# Minibinder variants against phosphoribosyl-AMP cyclohydrolase

The target was phosphoribosyl-AMP cyclohydrolase from unclassified Halobacteriales.

Target sequence: MSEADAAVNVQFDAQGLVPVVAQDTDTEEVLMLAYANREAISRTAETGFAHYYSRSREAVWRKGETSGHVQRVGEIRIDCDGDAILYTVSQAGGACHTGYKTCFYRTVEGVESAEDIESAGSADGIGEEIGTTEDGSTAGTGTSADTDGTDEDGSGTDGGNGIKRTDTDATALTVATRVVDDRVFDPEAVYE

Starting binder sequence: MTEEEKRALMIRARELRRFLIAIDEGGLAASPEERAEASTEFSEIMWELRGQPEEEVYSFLRSN

Predicted structure:
Amino acid sequence: MSEADAAVNVQFDAQGLVPVVAQDTDTEEVLMLAYANREAISRTAETGFAHYYSRSREAVWRKGETSGHVQRVGEIRIDCDGDAILYTVSQAGGACHTGYKTCFYRTVEGVESAEDIESAGSADGIGEEIGTTEDGSTAGTGTSADTDGTDEDGSGTDGGNGIKRTDTDATALTVATRVVDDRVFDPEAVYE
Amino acid sequence: MTEEEKRALMIRARELRRFLIAIDEGGLAASPEERAEASTEFSEIMWELRGQPEEEVYSFLRSN
């Protein structure tokens, strides 16, 4: 009893969500960022496998539930203000449906306005086009393997963002990028 | 793991995958508890198979 108990209230946002960073427990790489509600955190603690909440599907999902690229959780940590969660995980396969170990496989090389893109012939297409490529075929959208609220938490509308960006939005931001990692699995073999 | 162990795990994983798909597509009734148990077992098996060649594993999972 000499050690004081420390209780921390999780500070969920207005939608009942908290951001979660998944970090590889062995390499310390940041694998992905997603969101969790209370149920997702509880299921993670109960099962030892990482669960998140998909805003687009309005459902809890287990990472890798159908793809098999599960995240076995070692620790659940909370930040100093109680408003962010860290899962330290051992990642089976890769965290990203695009075939990469992490979802952060592109580096930002430049921040562009719509004018910069037009003027430079800067379809700096050396990197990935801002839009979808053939690589984005259905492998990512076919995250059918990771059922229940899977496919958009690490990529799409995450961050509790109810505001959709449009091409003409004055607050829109376009970045030029370059892929800086290698794929660690064939997404078509796993997700199709 | 041995080849025998790997194959046994792959057979069970395929069975579980088919069961989960059937539930989710509405072709099979199951309680939420039954689905959760199957999903957890599938997750545990795929964890054990994590070091195996993925093309081999996923070809097997999709096979008849």

All structures and effects on binding were computed predictions, not measurements.

## Helix 2 opposite target Arg62 and Phe49

Round 1 introduced Thr40→Asn into the starting binder, the initial reference, and predicted engagement of the target persisted essentially unchanged. The threonine, in binder helix 2, had hydrogen-bonded to Arg62 on a target strand, and asparagine did the same. Either small polar side chain apparently served, and Thr40 was retained.

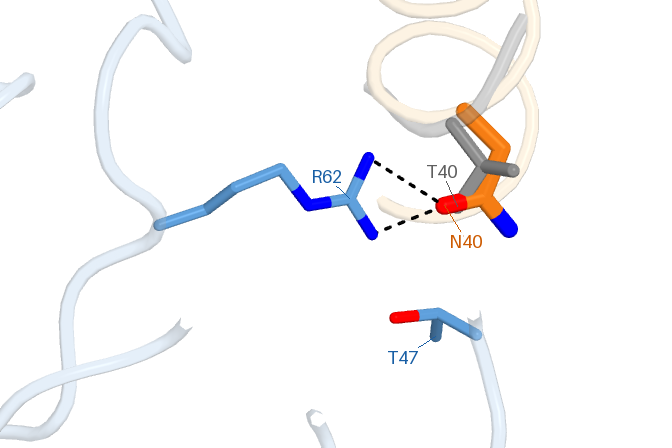
Thr40→Asn near target Thr47 and Arg62, with the old side chain in gray, the new one in orange and target residues in blue. Throughout, dashed lines are the polar contacts of just the one model drawn; the text follows the consensus of the predictions, so the two can differ.

Round 2 assessed Phe42→Leu + Ser43→His, and predicted binding was weaker than that of the reference. Binder Phe42 had rested against target loop residues Glu65 and Thr66, while Ser43 had touched target Phe49 and hydrogen-bonded to target Arg62. The variant could not be placed reliably on the target. A smaller packing surface at 42 or crowding at 43 could each have been responsible.

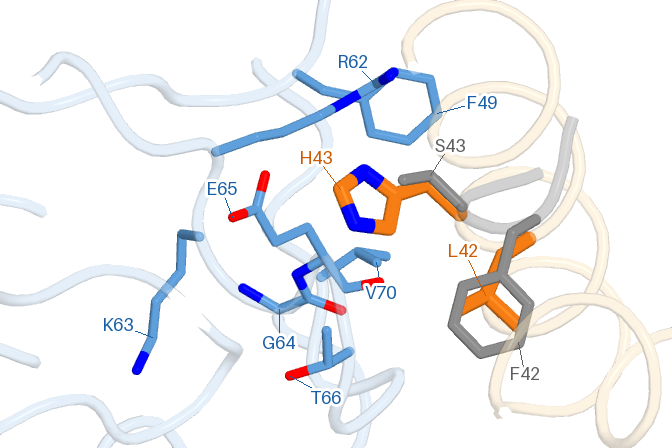
Phe42→Leu + Ser43→His with target Phe49, Arg62, Glu65 and Thr66.

In round 3, Glu44→Asp lost to the reference on predicted affinity. The binder's glutamate had lain against target Phe49, and no dependable binding arrangement emerged with aspartate. Because the charge was conserved, the shorter side chain or aspartate's poorer fit to a helix offered the likelier explanation.

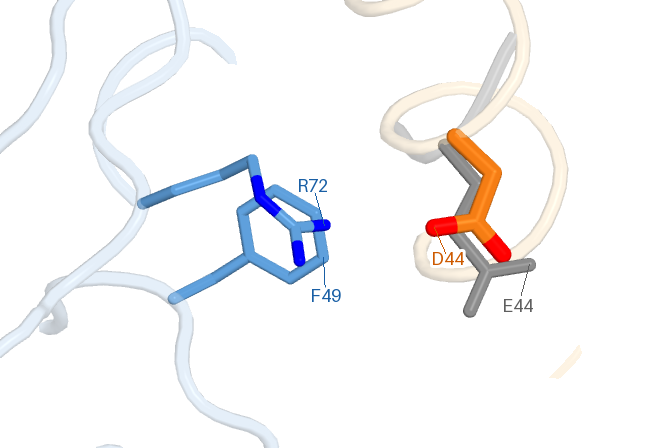
Glu44→Asp with target Phe49 and Arg72.

Taken alone in round 4, Ser43→Phe was predicted to bind less tightly than the reference, and the binder's position became uncertain. Phenylalanine lacked the hydroxyl that had bonded to target Arg62 and needed much more room beside target Phe49. With the histidine variant, this suggested that the site suited a small polar residue.

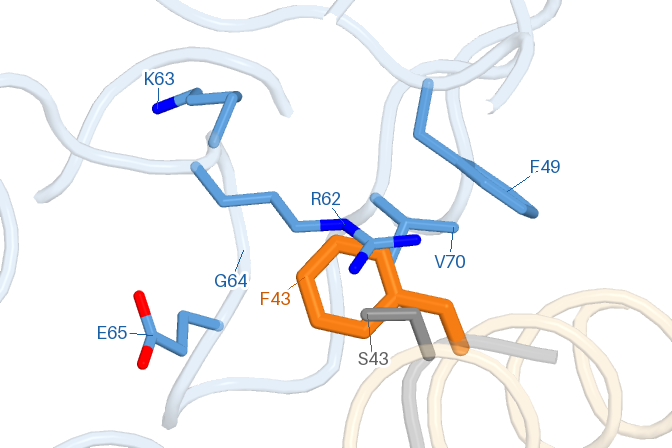
Ser43→Phe with target Phe49, Arg62, Glu65 and Val70.

## Helix 2 along the target's strands and loops

Round 5 tested Phe42→Lys + Trp47→Ala, and the binder underperformed the reference in the prediction. Binder Trp47 had covered target Val70, Arg72, Ser90 and Ala92, and Phe42 had lain on the Glu65–Thr66 loop. No credible complex was obtained. Removing both rings probably cost substantial packing, although their contributions could not be separated.

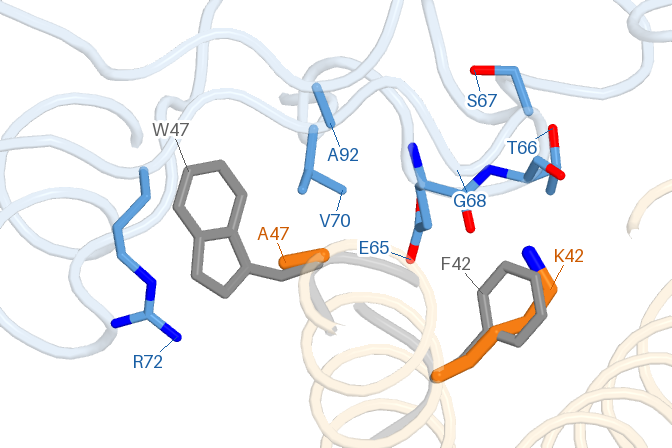
Phe42→Lys + Trp47→Ala, laid onto the earlier design's pose, with target Glu65, Thr66, Val70, Arg72 and Ala92.

With Trp47→Tyr in round 6, predicted engagement intensified. Of the tryptophan's partners, tyrosine kept target Arg72 and Ser90 but gave up Val70 and Ala92, and binder Phe42 lost contact with target Glu65. These losses did not explain the gain, though a smaller ring with a hydroxyl may have suited the polar strand surface. This variant became the reference.

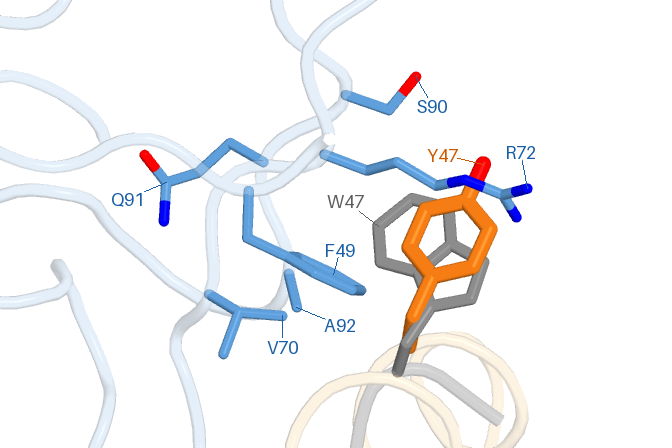
Trp47→Tyr with target Val70, Arg72, Ser90 and Ala92.

Round 7 examined Arg50→Val, whose computed binding was weaker than that of the new reference. Both side chains, late in helix 2, touched target Ala92. Elsewhere, binder Phe42 gained packing on target Glu65 and Thr66, and binder Tyr58 on target His69. However, binder Ser39 lost its hydrogen bond to target Glu65, and binder Glu54 its packing on His69. This mixed exchange gave no clear cause, and Arg50 stayed.

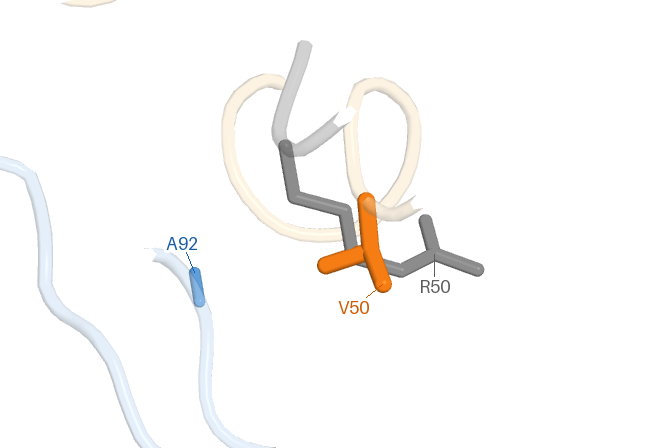
Arg50→Val with target Ala92.

In round 8, Ser39→His + Glu44→Pro lost to the reference on predicted affinity by a wide margin, leaving no well-defined complex. Binder Ser39 had hydrogen-bonded to target Arg62 and Glu65, and Glu44 had contacted target Phe49. Histidine may have been too bulky for that polar network, and proline may have distorted helix 2. Neither change was tested separately.

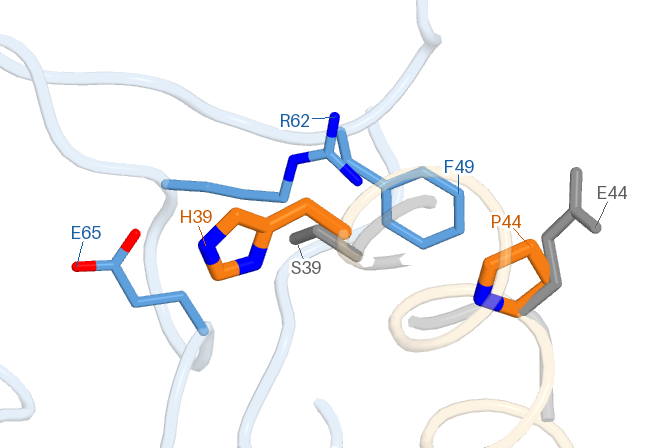
Ser39→His + Glu44→Pro with target Phe49, Arg62 and Glu65.

On its own, Met46→Leu in round 9 was expected to bind far less tightly than the reference. The binder's methionine had lain against target Gly68, where the absence of a side chain left the loop backbone accessible. The leucine variant found no reliable placement. A flexible, unbranched chain may have fitted this surface in a way that branched leucine could not.

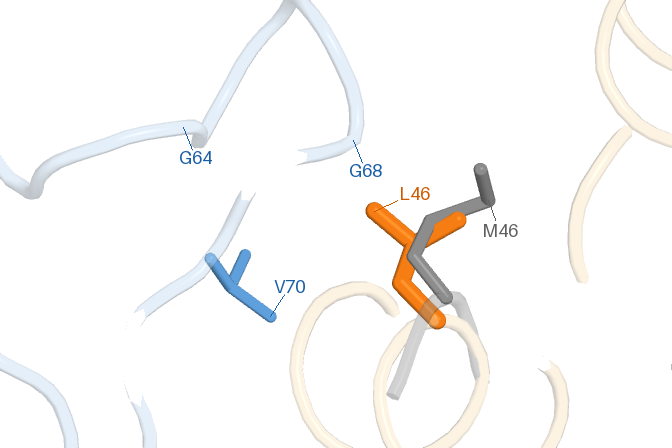
Met46→Leu with target Gly64, Gly68 and Val70.

Round 10 assessed Glu44→Val, and the modelled binder underperformed the reference. Valine preserved the contact with target Phe49, but the hydrogen bond between binder Ser39 and target Glu65 disappeared. Touching Phe49 was evidently insufficient. Aspartate, proline and valine are all shorter than glutamate and less favorable in helices, so either property might have mattered.

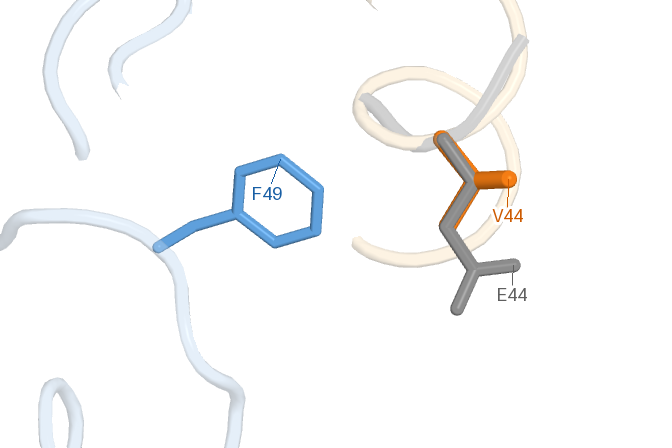
Glu44→Val with target Phe49.

## The junction of helices 2 and 3

Round 11 combined Arg50→Val + Glu54→Ile, and predicted engagement intensified. Val50 again touched target Ala92. In binder helix 3, Glu54 had hydrogen-bonded to target His69 and packed against it and Phe185, whereas isoleucine settled against target Gly93 and Val184. Binder Ile21 gained contact with target Thr66, and Phe42 with Glu65 and Thr66. Hydrogen bonds were lost from binder Ser39 to target Arg62 and Glu65, and from binder Tyr58 to the target Ser67 backbone.

This variant differed from that of round 7 only at position 54, which pointed to Ile54 as the source of the gain, at least alongside Val50. Nonpolar packing there plausibly outweighed the lost hydrogen bonds. Both changes were carried forward.

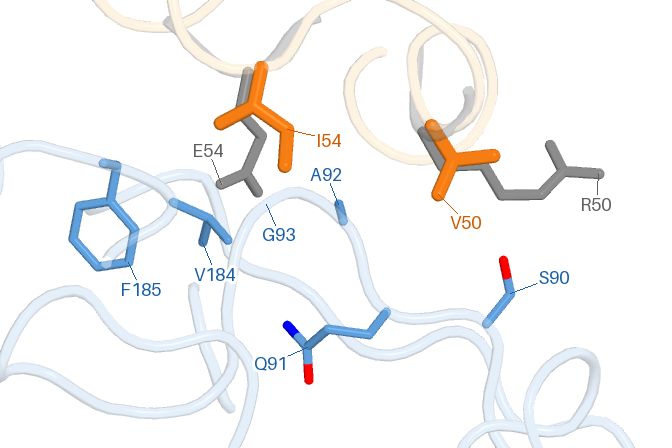
Arg50→Val + Glu54→Ile, with the old binder laid onto the new pose, near target Ala92, Gly93, Val184 and Phe185.

Round 12 examined Val50→Ile, for which predicted binding was stronger than that of the reference. Valine had reached only target Ala92, while isoleucine also covered Ser90 and Gln91 on the adjoining strand. Binder Phe42 lost a contact with target Ser67. The additional carbon probably filled space left open by valine, and the Ile50 design became the reference.

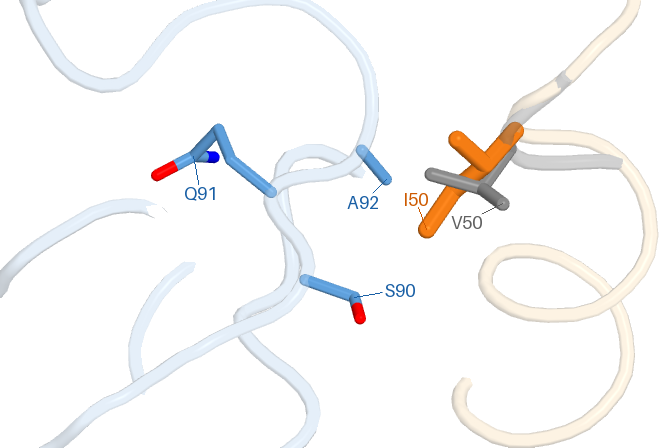
Val50→Ile with target Ser90, Gln91 and Ala92.

Against that reference, Ile50→Val + Leu61→Met lost heavily on predicted affinity in round 13. Binder position 50 withdrew from target Ser90 and Gln91, keeping only Ala92. In helix 3, Leu61 had grazed target Ser67 and Gly68, and methionine grazed only Ser67. Binder Tyr58 gained contact with target Val190. Reversing the previous change probably explained part of the decline, and Met61 may have added to it.

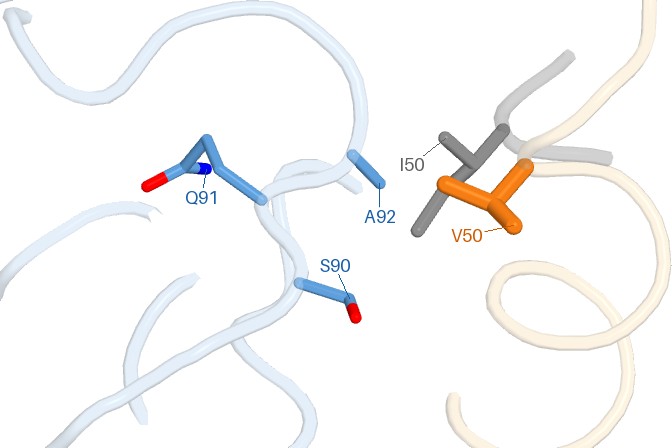
The Ile50→Val change with target Ser90, Gln91 and Ala92.

## Side chains around the target's Gly68 and Ala92 loops

As a single change in round 14, Phe42→Tyr was predicted to bind far less tightly than the reference. The binder's phenyl ring had packed against target Glu65, Thr66 and Gly68, and with tyrosine the complex was no longer modelled with confidence. The added hydroxyl may have lacked room or a bonding partner. With the earlier leucine and lysine variants, this suggested a narrow preference for phenylalanine.

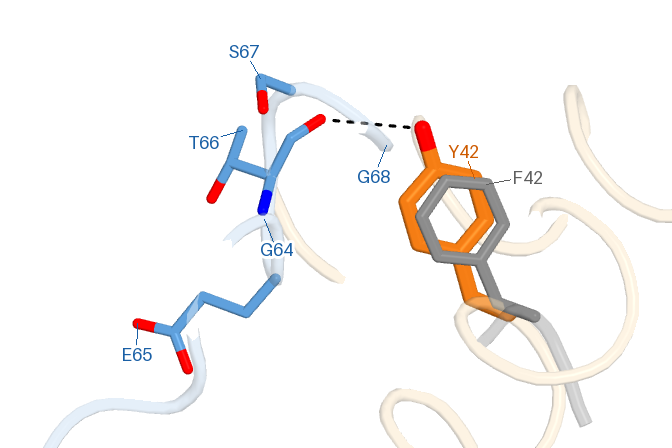
Phe42→Tyr with target Glu65, Thr66, Ser67 and Gly68.

Round 15 assessed Tyr47→Glu + Tyr58→Phe, and the binder greatly underperformed the reference in the prediction. In the reference, binder Tyr47 packed against target Phe49, Arg72 and Ser90. Binder Tyr58 lay on target Gly68, His69 and Gly93 and hydrogen-bonded to the backbone of both glycines. The variant, which lacked the ring at 47 and the hydroxyl at 58, had no trustworthy placement. This round alone could not distinguish the two losses.

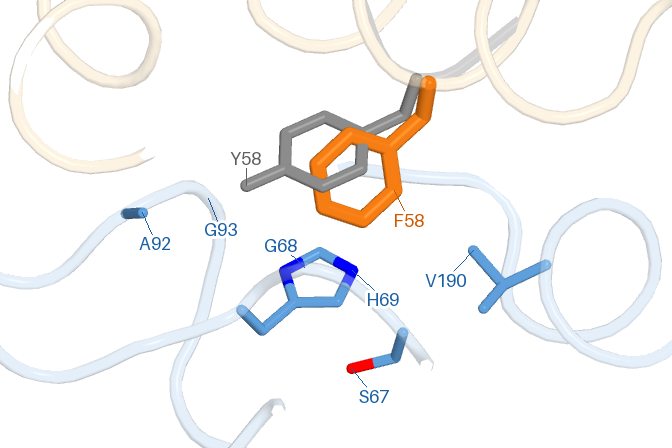
The Tyr58→Phe change, with the variant laid onto the earlier design's pose, near target Gly68, His69 and Gly93.

With Tyr58→Phe alone in round 16, predicted engagement remained about the same. Phenylalanine gave up both backbone hydrogen bonds but kept the packing on target Gly68, His69 and Gly93 and added Ala92. The ring therefore seemed more important than its hydroxyl. This also implicated Tyr47→Glu in the previous decline, despite the possibility of glutamate pairing with target Arg72. The reference kept Tyr58.

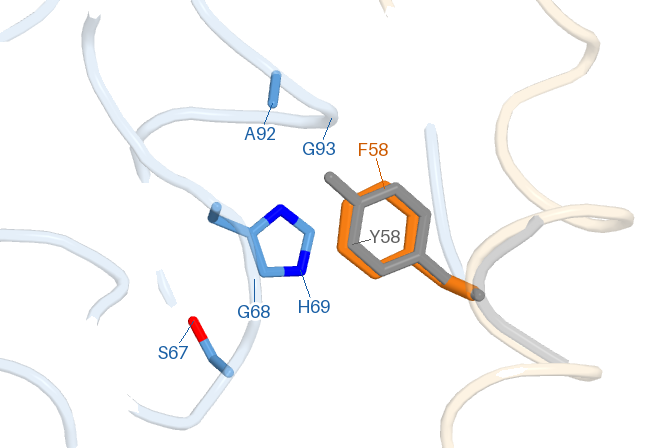
Tyr58→Phe with target Gly68, His69, Ala92 and Gly93.

Round 17 examined Ile50→Leu, and computed binding was far weaker than that of the reference. Leucine only skimmed target Ser90, Gln91 and Ala92, against which isoleucine had packed. New contacts from binder Phe42 to target Ser67 and binder Tyr58 to target Val190 did not compensate, nor did a hydrogen bond from binder Arg62 to the target Glu188 backbone. Since the two side chains are isomers, the position of the branch probably determined the fit.

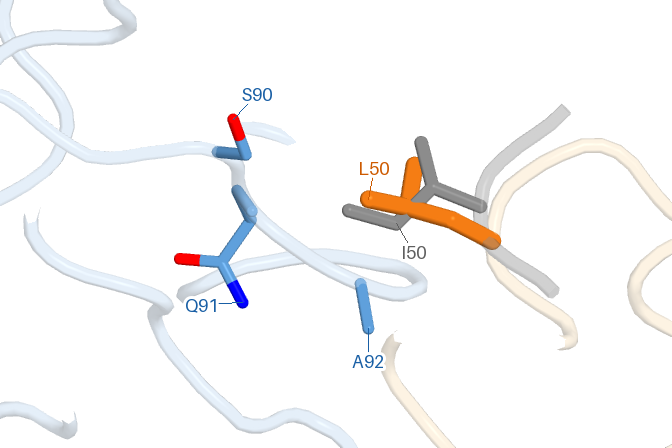
Ile50→Leu with target Ser90, Gln91 and Ala92.

## What the predictions favored at this target

The best design overall came from round 12 and differed from the start by Trp47→Tyr + Arg50→Ile + Glu54→Ile. Its interface was modelled with confidence, and its predicted binding was far better than that of the starting binder.

Final binder sequence: MTEEEKRALMIRARELRRFLIAIDEGGLAASPEERAEASTEFSEIMYELIGQPIEEVYSFLRSN

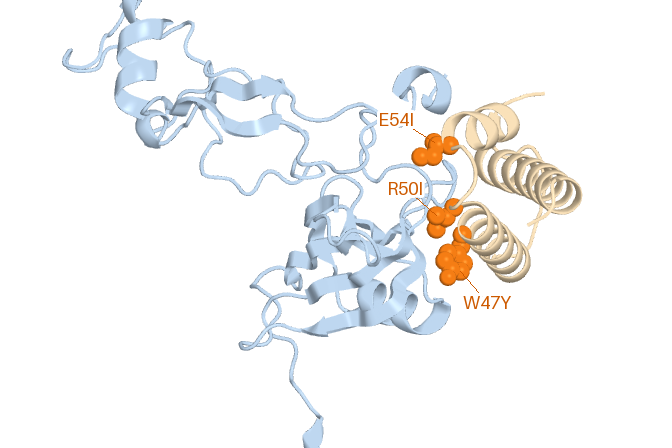
The whole final complex, with the target in pale blue, the binder in pale orange and side chains that differ from the start as orange spheres.

The predictions favored closely fitted packing by binder helices 2 and 3. Tyrosine was preferred at 47, against target Phe49, Arg72 and Ser90. Isoleucine was preferred both at 50, against target Ser90, Gln91 and Ala92, and at 54, against target Gly93 and Val184. The target's Glu65–His69 loop was best served by binder Phe42 and Met46, with either tyrosine or phenylalanine at 58.

Near target Arg62, the models favored small hydrogen-bonding residues: serine at binder position 43, threonine or asparagine at 40 and, on weaker evidence, serine at 39. Glutamate remained the best option tested at 44, beside target Phe49. Binder Arg17, Ile21 and Arg62 also contacted the target, at Thr66 and Ala189–Val190, but were never varied.

The predictions argued against bulk at binder position 43, shorter or helix-disfavoring residues at 44, and loss of the ring at 47. They also disfavored tyrosine at 42 and leucine at 46 or 50, seemingly conservative changes that each carried a large predicted cost.